Side-chain swaps in an antibody against an HMA domain-containing protein

The starting design is an antibody Fv whose heavy and light chains sit against the helices and neighboring loops of an HMA domain-containing protein. Nothing here is measured in a lab: the structures and the effect of every swap are computer predictions.

Target: MSVSTYTVTGMTCGHCVSSVKEEVGEVPGVTGVDVDLQSGRVDVSGDPLDDAAIRAAIAEAGYEVAG

Starting design: VH: EVQLQQSGVELVRAGSSVKMSCKASGYTFTHSFMNWVKQRPGQGLEWIGYNRGRSGSTTYNEKFKGKTTLTVDKSSNTAYMQLRSLTSEDSAVYFCARHDTGEEVGQKYYWGQGTTLTVSS VL: DIQMTQIPSSLSASLGDRVSISCRASQDIDRSLNWYQQKPDGTIKLLIYFASTLDSGVPSRFSGSGSGTDYSLTISNLEQEDIATYFCQQDSTDFWTFGGGTKLEIK

Predicted complex (target, then binder):
Amino acid sequence: MSVSTYTVTGMTCGHCVSSVKEEVGEVPGVTGVDVDLQSGRVDVSGDPLDDAAIRAAIAEAGYEVAG
Amino acid sequence: EVQLQQSGVELVRAGSSVKMSCKASGYTFTHSFMNWVKQRPGQGLEWIGYNRGRSGSTTYNEKFKGKTTLTVDKSSNTAYMQLRSLTSEDSAVYFCARHDTGEEVGQKYYWGQGTTLTVSS
Amino acid sequence: DIQMTQIPSSLSASLGDRVSISCRASQDIDRSLNWYQQKPDGTIKLLIYFASTLDSGVPSRFSGSGSGTDYSLTISNLEQEDIATYFCQQDSTDFWTFGGGTKLEIK
């Protein structure tokens, strides 16, 4: 079990958070997604965690990963 | 530009069910949420729930769970709300409201014209 | 559940006036607040989202401000067409919660 943390820009609402949770939660290996709307922090739990797939899922939800 | 066209006025008997529609014109968007809102005469606005455009999954205000069923037909770009076991408390105007979101889109909120439901005894 | 308290419930003003409507949330909603106009015929339109961003095509005499729990809508240079009921709405969560509305009349 590991946790990867991402900073996501462009989320301004609860529906924004729900979209990110749904897309990232569909990535194989992911068992949890925690999103903090105010900071844009997205914590992804799972094993294995595929960084490229997670980043692609965030983009599919319509947002960007900073850094 | 998205426009929402709701089905016409409904006059129905208490105890029956009704299904109203909300058809979106314009583009289909995977990051959309179709919300439904109730407004009784002289009262404010009350959120019922939504279908998510991508998955069709539904979230309800607990107050309306059991009273309503929200569905979408992606092929016709149409959302539906069914109300069951109608009482006079269900007489209201019902709006659909589509929320499109995402960094490139920003925040877009589109409202239908409302469907008036009158429940008679 | 996030409660939205909107004041005043009604407002009477003259053409050309500047008016403000207040909306308070029961918790920090981080500027996830919209303002809507409901015309007398019942149609609803978005005016402002994310506290202060004017929706496309909305006249610049409408403005929004606020953060945290306290928000306001200001209408400058009132026109006859501004006769409507105004609602605030939070969407910081999956649930939408609306203020009780402000009925604006031009005397």
């Amino acid at each position: 079990m590991s946790v990867s943390t991402y900073t996501v820009t462009g989320m301004t609402c609860g529906h924004c958070v729900s979209s990110v949770k749904e897309e990232v939660g569909e990535v194989p290996g992911v068992t949890g997604v925690d999103v903090d709307l105010q900071s844009g922090r997205v914590d992804v739990s799972g094993d294995p965690l595929d960084d490229a797939a997670i980043r692609a899922a965030i983009a599919e939800a319509g947002y960007e990963v900073a850094g | 530009e998205v426009q929402l066209q709701q089905s016409g006025v409904e006059l129905v008997r208490a105890g029956s069910s009704v299904k109203m529609s909300c058809k979106a014109s314009g583009y289909t968007f995977t990051h959309s949420f179709m919300n439904w809102v109730k407004q009784r005469p002289g009262q404010g606005l009350e959120w019922i729930g939504y279908n998510r455009g991508r998955s069709g999954s539904t979230t309800y205000n607990e107050k309306f769970k059991g009273k309503t069923t929200l569905t979408v037909d992606k092929s016709s770009n149409t959302a539906y709300m069914q109300l069951r076991s109608l009482t006079s408390e269900d007489s209201a105007v019902y709006f659909c409201a589509r929320h499109d979101t995402g960094e490139e889109v920003g925040q877009k909120y589109y409202w239908g014209q409302g469907t008036t439901l009158t429940v008679s005894s | 559940d996030i409660q939205m308290t909107q004041i005043p419930s009604s407002l009477s003003a003259s053409l050309g006036d500047r008016v403000s409507i207040s909306c308070r949330a029961s918790q920090d909603i981080d500027r996830s607040l919209n303002w809507y106009q409901q015309k007398p015929d019942g149609t609803i339109k978005l005016l402002i989202y994310f506290a202060s961003t004017l929706d496309s095509g909305v006249p610049s005499r409408f403005s929004g401000s606020g953060s945290g729990t306290d928000y306001s809508l200001t209408i400058s240079n009132l026109e006859q067409e501004d006769i409507a009921t105004y609602f605030c709405q939070q969407d910081s969560t999956d649930f939408w919660t609306f203020g009780g509305g402000t009925k604006l009349e031009i005397k």

Numbering runs sequentially along each chain, not by an antibody convention. Antibody residues are marked heavy or light, and unmarked residues belong to the target.

Target H15 is surrounded by heavy F33, Y50 and H99 and light W96. Farther along that helix, heavy R52 and R54 form salt bridges with the acidic patch of target E22, E23 and E26. Heavy CDR-H3 reaches the loop at target G62 to E64, while the light chain meets target T12, G14, S18 and Q38. Each trial is compared with the working design, the best one so far.

1. With heavy H31N and heavy R52Y, the design ranks higher. In CDR-H2, heavy R52 has a salt bridge to target E22 and a hydrogen bond to S19. The tyrosine gives these up, lies against S19, E22 and E23, and hydrogen-bonds to E23, while heavy S57 picks up a hydrogen bond to E22. In CDR-H1, the asparagine keeps the histidine's bond to the backbone of target E60. A broad ring with a polar tip may suit this helix face better than a flexible charge, though either swap could be responsible. Both enter the working design.

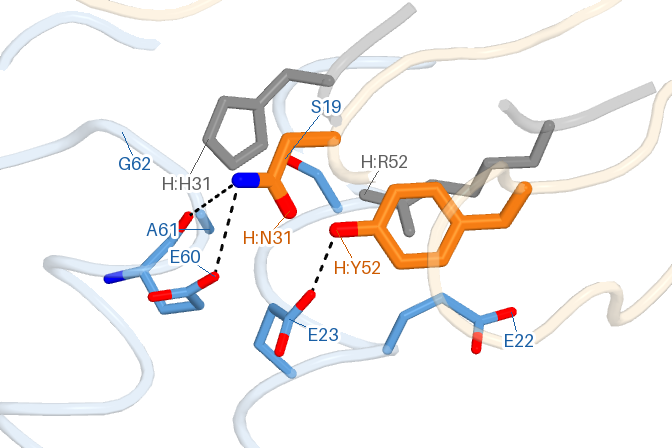
Heavy R52Y and H31N beside target S19, E22, E23 and E60, with old side chains gray, new ones orange and target residues blue. Each close-up shows one of several predicted models, with close polar atoms joined by dashes; some don't hold up in repeat predictions, and the text doesn't count them.

2. Heavy E103Q and light D28N leave the ranking about level. In CDR-H3, glutamine removes a negative charge close to target E64 and keeps the backbone hydrogen bond with G62, but loses a bond to T9. The relief and the loss may cancel. Light N28, in CDR-L1, only grazes target Q38. Neither swap is kept.

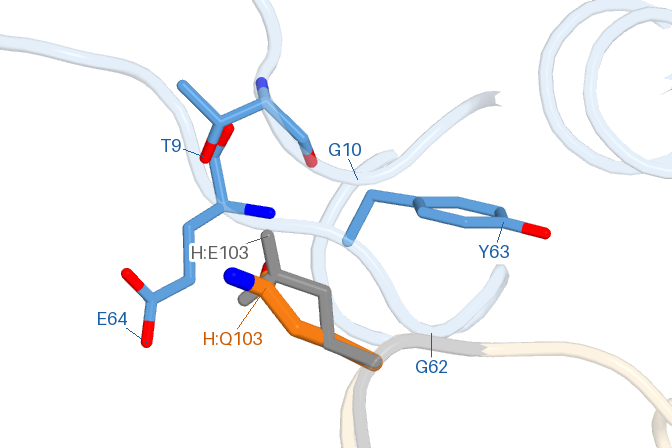
Heavy E103Q with target T9, G62, Y63 and E64.

3. The pair heavy N31D and heavy F33W is predicted to be harmful. Aspartate loses the bond to the backbone of target E60, plausibly because it lacks asparagine's donor group and brings a negative charge to an acidic area. Tryptophan touches the same H15, S18 and S19 as phenylalanine, so its bulk reaches nothing new. Nearby, heavy Y52 lets go of target E23 and heavy R54 of E26. The pair is dropped.

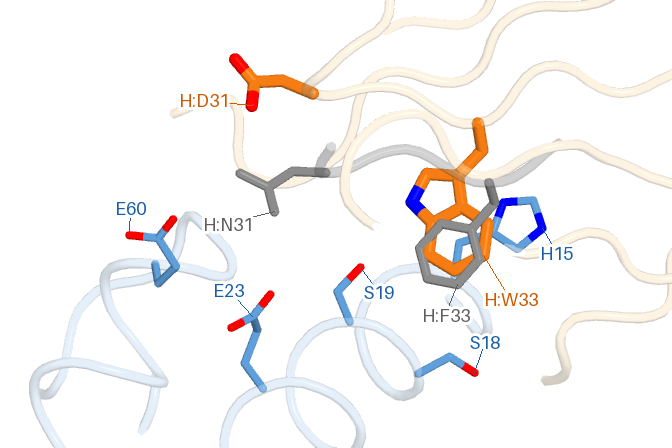
Heavy F33W and N31D near target H15, S18, S19 and E60.

4. Predicted affinity falls steeply with heavy Y50E and light D94G. Before the swaps, heavy Y50 in CDR-H2 rests against target H15, and light D94 in CDR-L3 hydrogen-bonds to S18. Afterward the complex cannot be modelled reliably, so there are no new contacts to read. Losing a ring and a polar anchor on one turn of the helix is a likely cause, and the working design stands.

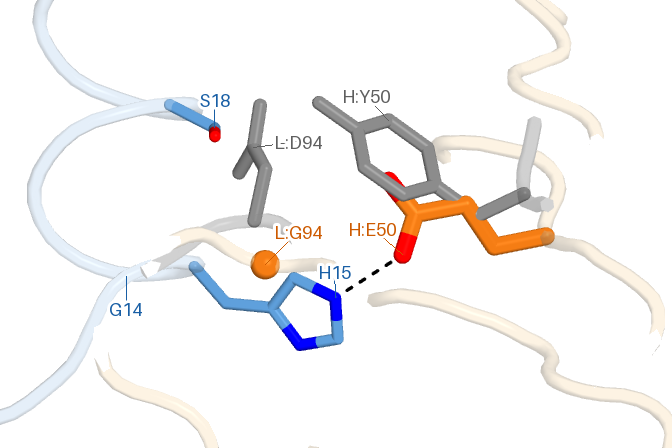
Light D94G and heavy Y50E around target G14, H15 and S18.

5. Heavy E103L together with light D91S ranks better. Leucine removes the charge beside target E64 and lies against G10, Y63 and E64, with the backbone bond to G62 intact. In CDR-L3, the serine keeps its backbone bond with target G14, and light S92 adds another. Since glutamine in trial 2 also removed the charge without benefit, any gain from leucine probably involves nonpolar packing, but the light-chain swap may contribute too. Both are carried forward.

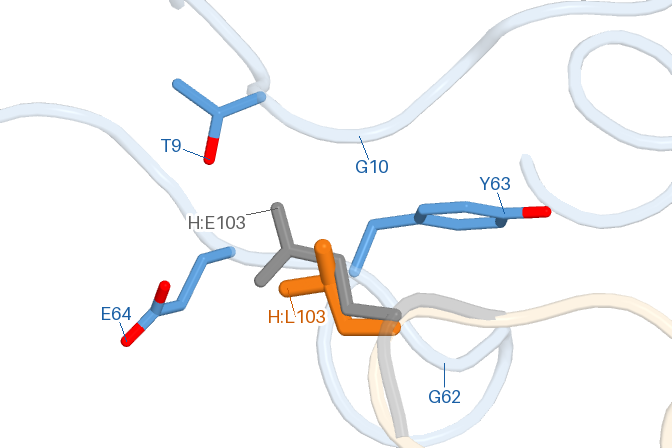
Heavy E103L alongside target G10, G62, Y63 and E64.

6. Swapping heavy N35S and light S91G is predicted to be harmless, though no help. Heavy position 35 only brushes target H15 with either residue. Light position 91 holds target G14 through its backbone, which glycine can do as well. Heavy Q107 loses its bond to target T12 with no evident net cost. The swaps are set aside.

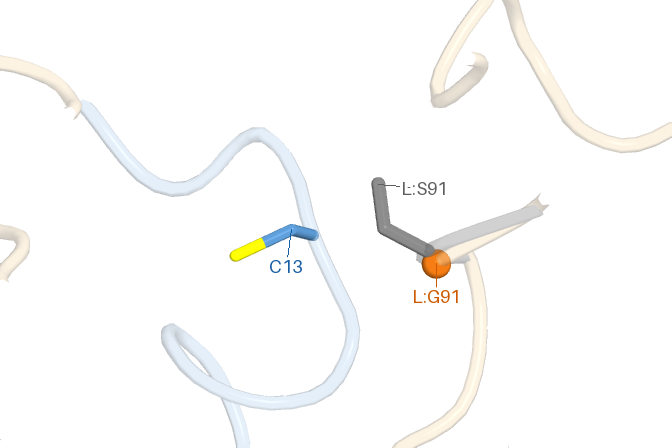
Light S91G near target C13.

7. On its own, heavy Q107E raises predicted affinity. This CDR-H3 residue still hydrogen-bonds to target T12 and now also packs against C13, as does heavy H99. Heavy T101 loses a bond to target Y63, and heavy L103 leaves G10. Glutamate has nearly the shape of glutamine but is a stronger hydrogen-bond acceptor, which may seat it more firmly on this uncharged loop. It joins the working design.

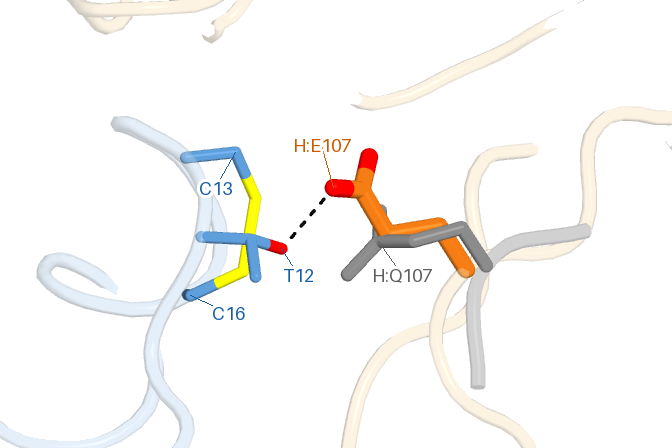
Heavy Q107E with target T12, C13 and C16.

8. A design with heavy Y50M and heavy Y52F ranks far lower. Methionine still touches target H15, but with a flexible chain in place of a flat ring. Phenylalanine stays on target S19 and E22 but, having no hydroxyl, loses the bond to E23. Heavy F33 also comes off S19, and a new bond there from heavy N31 does not rescue the design. The ring, the hydroxyl or both may matter, and the two tyrosines stay.

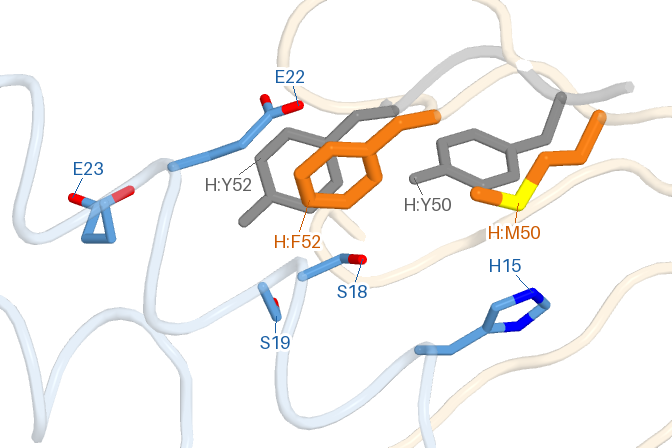
Heavy Y52F and Y50M facing target H15, S19, E22 and E23.

9. Heavy Y52P with heavy E107Y is much inferior by the score. Proline hardly reaches target E22, giving up the tyrosine's hold on the helix, and the bond from heavy S57 to E22 goes too. Proline may also constrain CDR-H2. Heavy Y107 trades target T12 and C13 for the backbone of G10 and the side of Y63. Two established sets of contacts are lost at once, so the cost cannot be divided. Neither swap is retained.

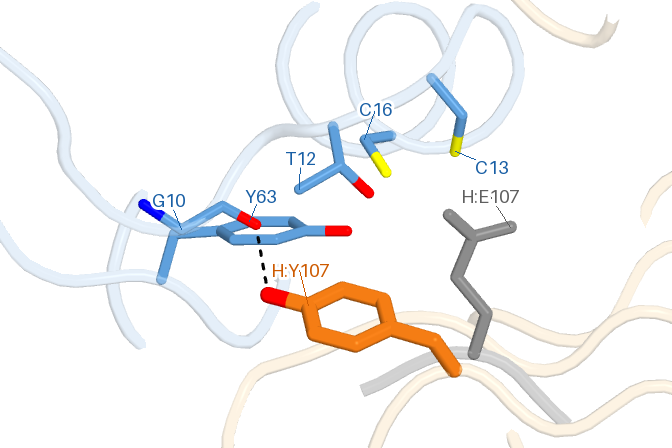
Heavy E107Y among target G10, T12, C13 and Y63.

10. Heavy F33L and heavy G102Q are predicted to be very harmful. Leucine reaches only target H15, where the ring spans H15, S18 and S19. In CDR-H3, glutamine loses glycine's backbone bond to target Y63 and makes no lasting contact. Despite new hydrogen bonds elsewhere, heavy H99 loses its contact with C13 and its bond to H15, and heavy T101 leaves C16. This suggests that the loop shifts, perhaps because it needs glycine's freedom. The pair is discarded.

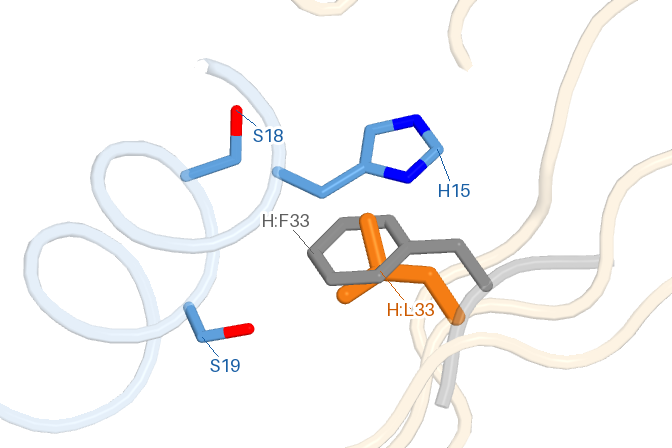
Heavy F33L opposite target H15, S18 and S19.

11. The combination of heavy T101V and light F50H is predicted to be helpful. Valine lies against target H15 and C16 just as threonine does, and in CDR-L2 histidine takes over phenylalanine's contact with T12. Heavy S55 loses a bond to target E22, so the contacts do not explain the gain. Threonine's hydroxyl has had no target partner since trial 7, and a methyl may be easier to bury there. Both swaps pass into the working design.

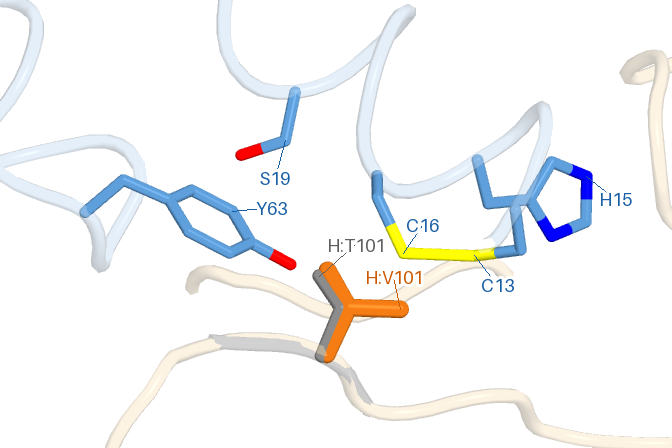
Heavy T101V next to target C13, H15 and C16.

12. Predicted affinity hardly moves with heavy R54K. Lysine keeps the salt bridge to target E23 and adds one to E60, while heavy Y52 loses some packing on S19 and E23. Either positive side chain appears to serve this acidic patch. The arginine remains.

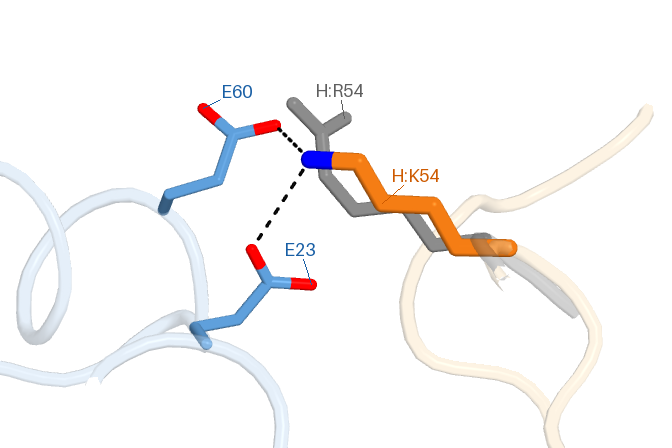
Heavy R54K with target E23 and E60.

13. Heavy G53V combined with heavy R54K ranks about the same as the working design. Lysine again pairs with target E23 and E60, and heavy position 53 has no stable target contact as glycine or valine. Comparison with trial 12 suggests that the valine is simply tolerated. Neither swap is adopted.

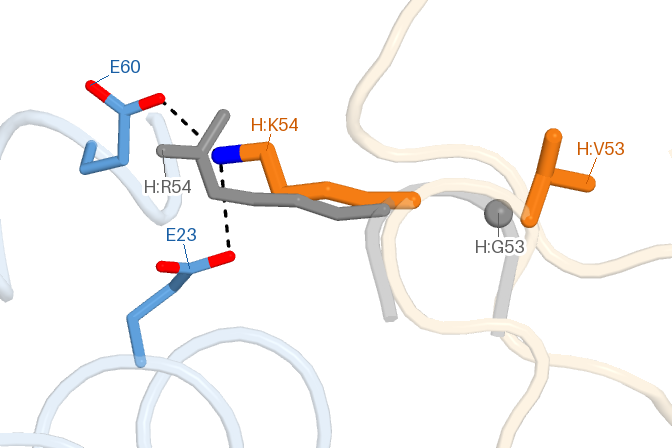
Heavy R54K and G53V near target E23 and E60.

14. Heavy N35S and heavy S55T make no clear difference to the ranking. Before and after, heavy position 35 skims target H15, and heavy position 55 skims E22 and E26. Exchanging small polar residues at such marginal contacts probably alters little, and the working design is unchanged.

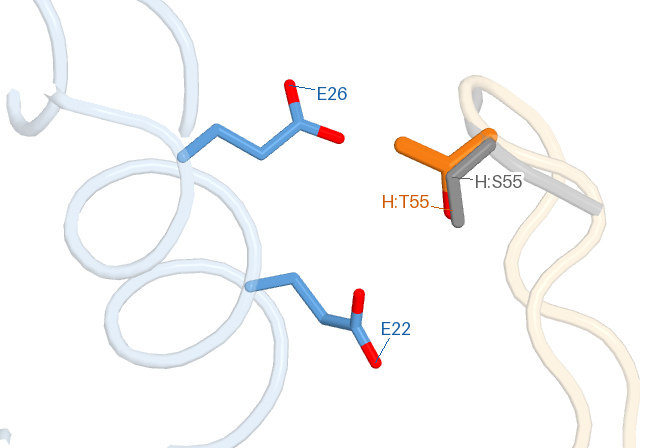
Heavy S55T beside target E22 and E26.

15. With light S32F and light D94S, the design ranks far worse. In CDR-L1, phenylalanine replaces a hydrogen bond to the backbone of target T12 with packing on T12 and L37. Light S94 loses the aspartate's bond to target S18 and makes a backbone bond to H15. Light H50 comes off T12, light S92 off G14 and heavy V101 off H15, as though the new ring wedges the surfaces apart. The loss at S18 could also be responsible. Both swaps are rejected.

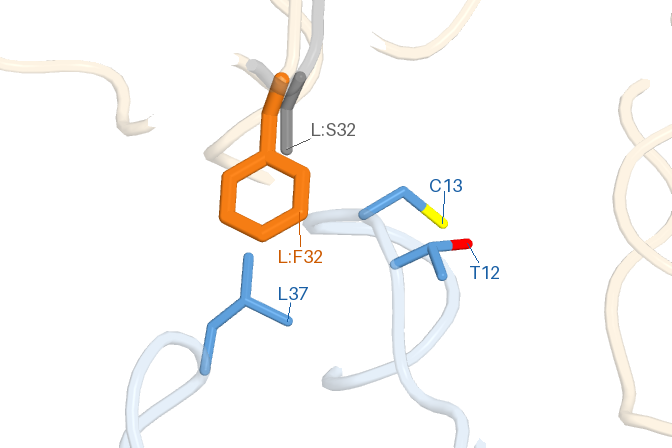
Light S32F with target T12, C13 and L37.

16. Light S32A alone is predicted to be neutral. Alanine cannot make serine's bond to the backbone of target T12 and only just reaches that residue, so the bond seems dispensable. Any harm from phenylalanine in trial 15 is therefore more likely a matter of size. The serine is left in place.

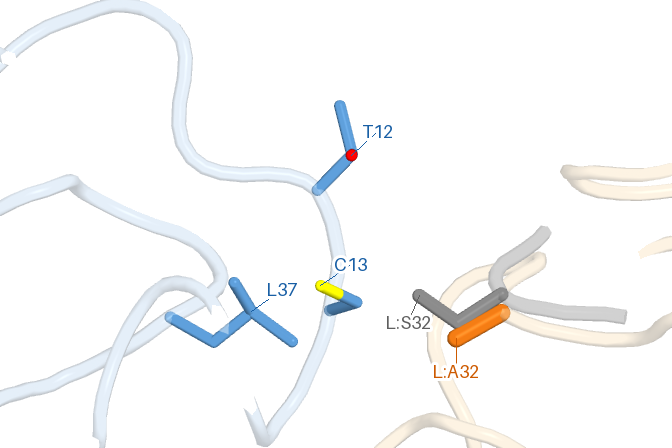
Light S32A near target T12, C13 and L37.

17. Predicted affinity falls with heavy Y52S and heavy L103E. Serine hydrogen-bonds to target E22 but is too short to reproduce the ring's packing or its bond to E23. Glutamate keeps the backbone bond with target G62, yet gives up packing on Y63 and E64 and again puts like charges close together. Both changes plausibly contribute, and new bonds from heavy N31 and S55 do not compensate. The pair is not kept.

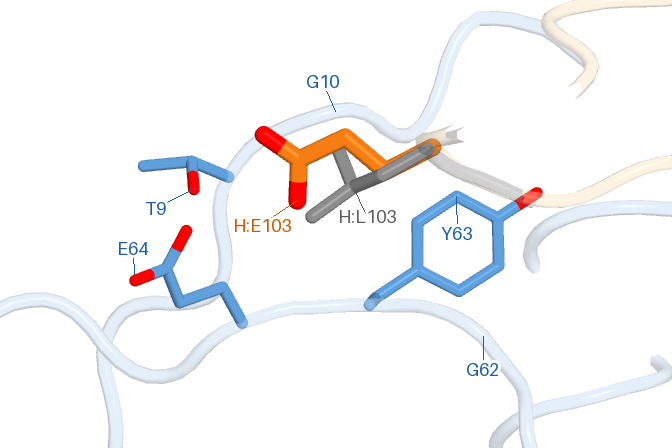
Heavy L103E alongside target G62, Y63 and E64.

The best design overall is the one from trial 11, which ranks far above the start and has a confidently predicted interface. It carries heavy H31N, R52Y, T101V, E103L and Q107E, with light F50H and D91S.

Final design: VH: EVQLQQSGVELVRAGSSVKMSCKASGYTFTNSFMNWVKQRPGQGLEWIGYNYGRSGSTTYNEKFKGKTTLTVDKSSNTAYMQLRSLTSEDSAVYFCARHDVGLEVGEKYYWGQGTTLTVSS VL: DIQMTQIPSSLSASLGDRVSISCRASQDIDRSLNWYQQKPDGTIKLLIYHASTLDSGVPSRFSGSGSGTDYSLTISNLEQEDIATYFCQQSSTDFWTFGGGTKLEIK

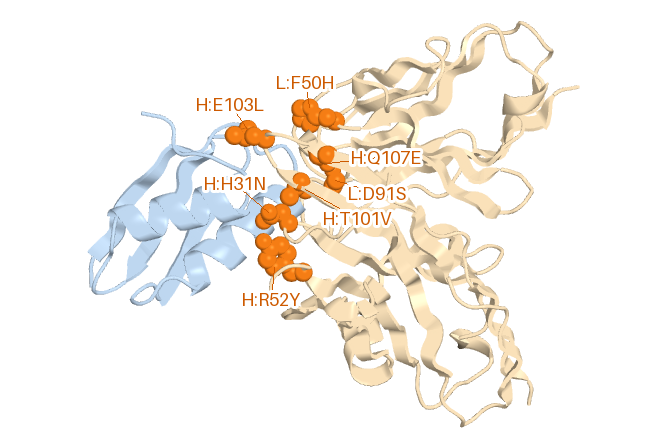
The whole final complex, with the target pale blue, the antibody pale orange and the side chains that differ from the start as orange spheres.

The predictions favor a binder that encloses target H15 with rings, here heavy F33, Y50 and H99 and light W96, with the small nonpolar heavy V101 against H15 and C16. Along the same helix, they favor an aspartate at light 94 for target S18, a tyrosine at heavy 52 across S19, E22 and E23, and arginine or lysine at heavy 54 for the acidic patch. At target T12 and C13, glutamate is preferred at heavy 107, the one gain traced to a single swap. Target G14, G62 and Y63 are held through the binder's backbone, with glycine at heavy 102 and leucine at heavy 103 in the best design. Heavy 35, 53 and 55 tolerate the modest changes tried.

The predictions argue against acidic side chains facing target E60 or E64, bulk at light 32, replacing the rings at heavy 33, 50 and 52, and giving up light D94 or heavy G102. These cautions come from paired swaps, so each is less certain than the outcome of its pair.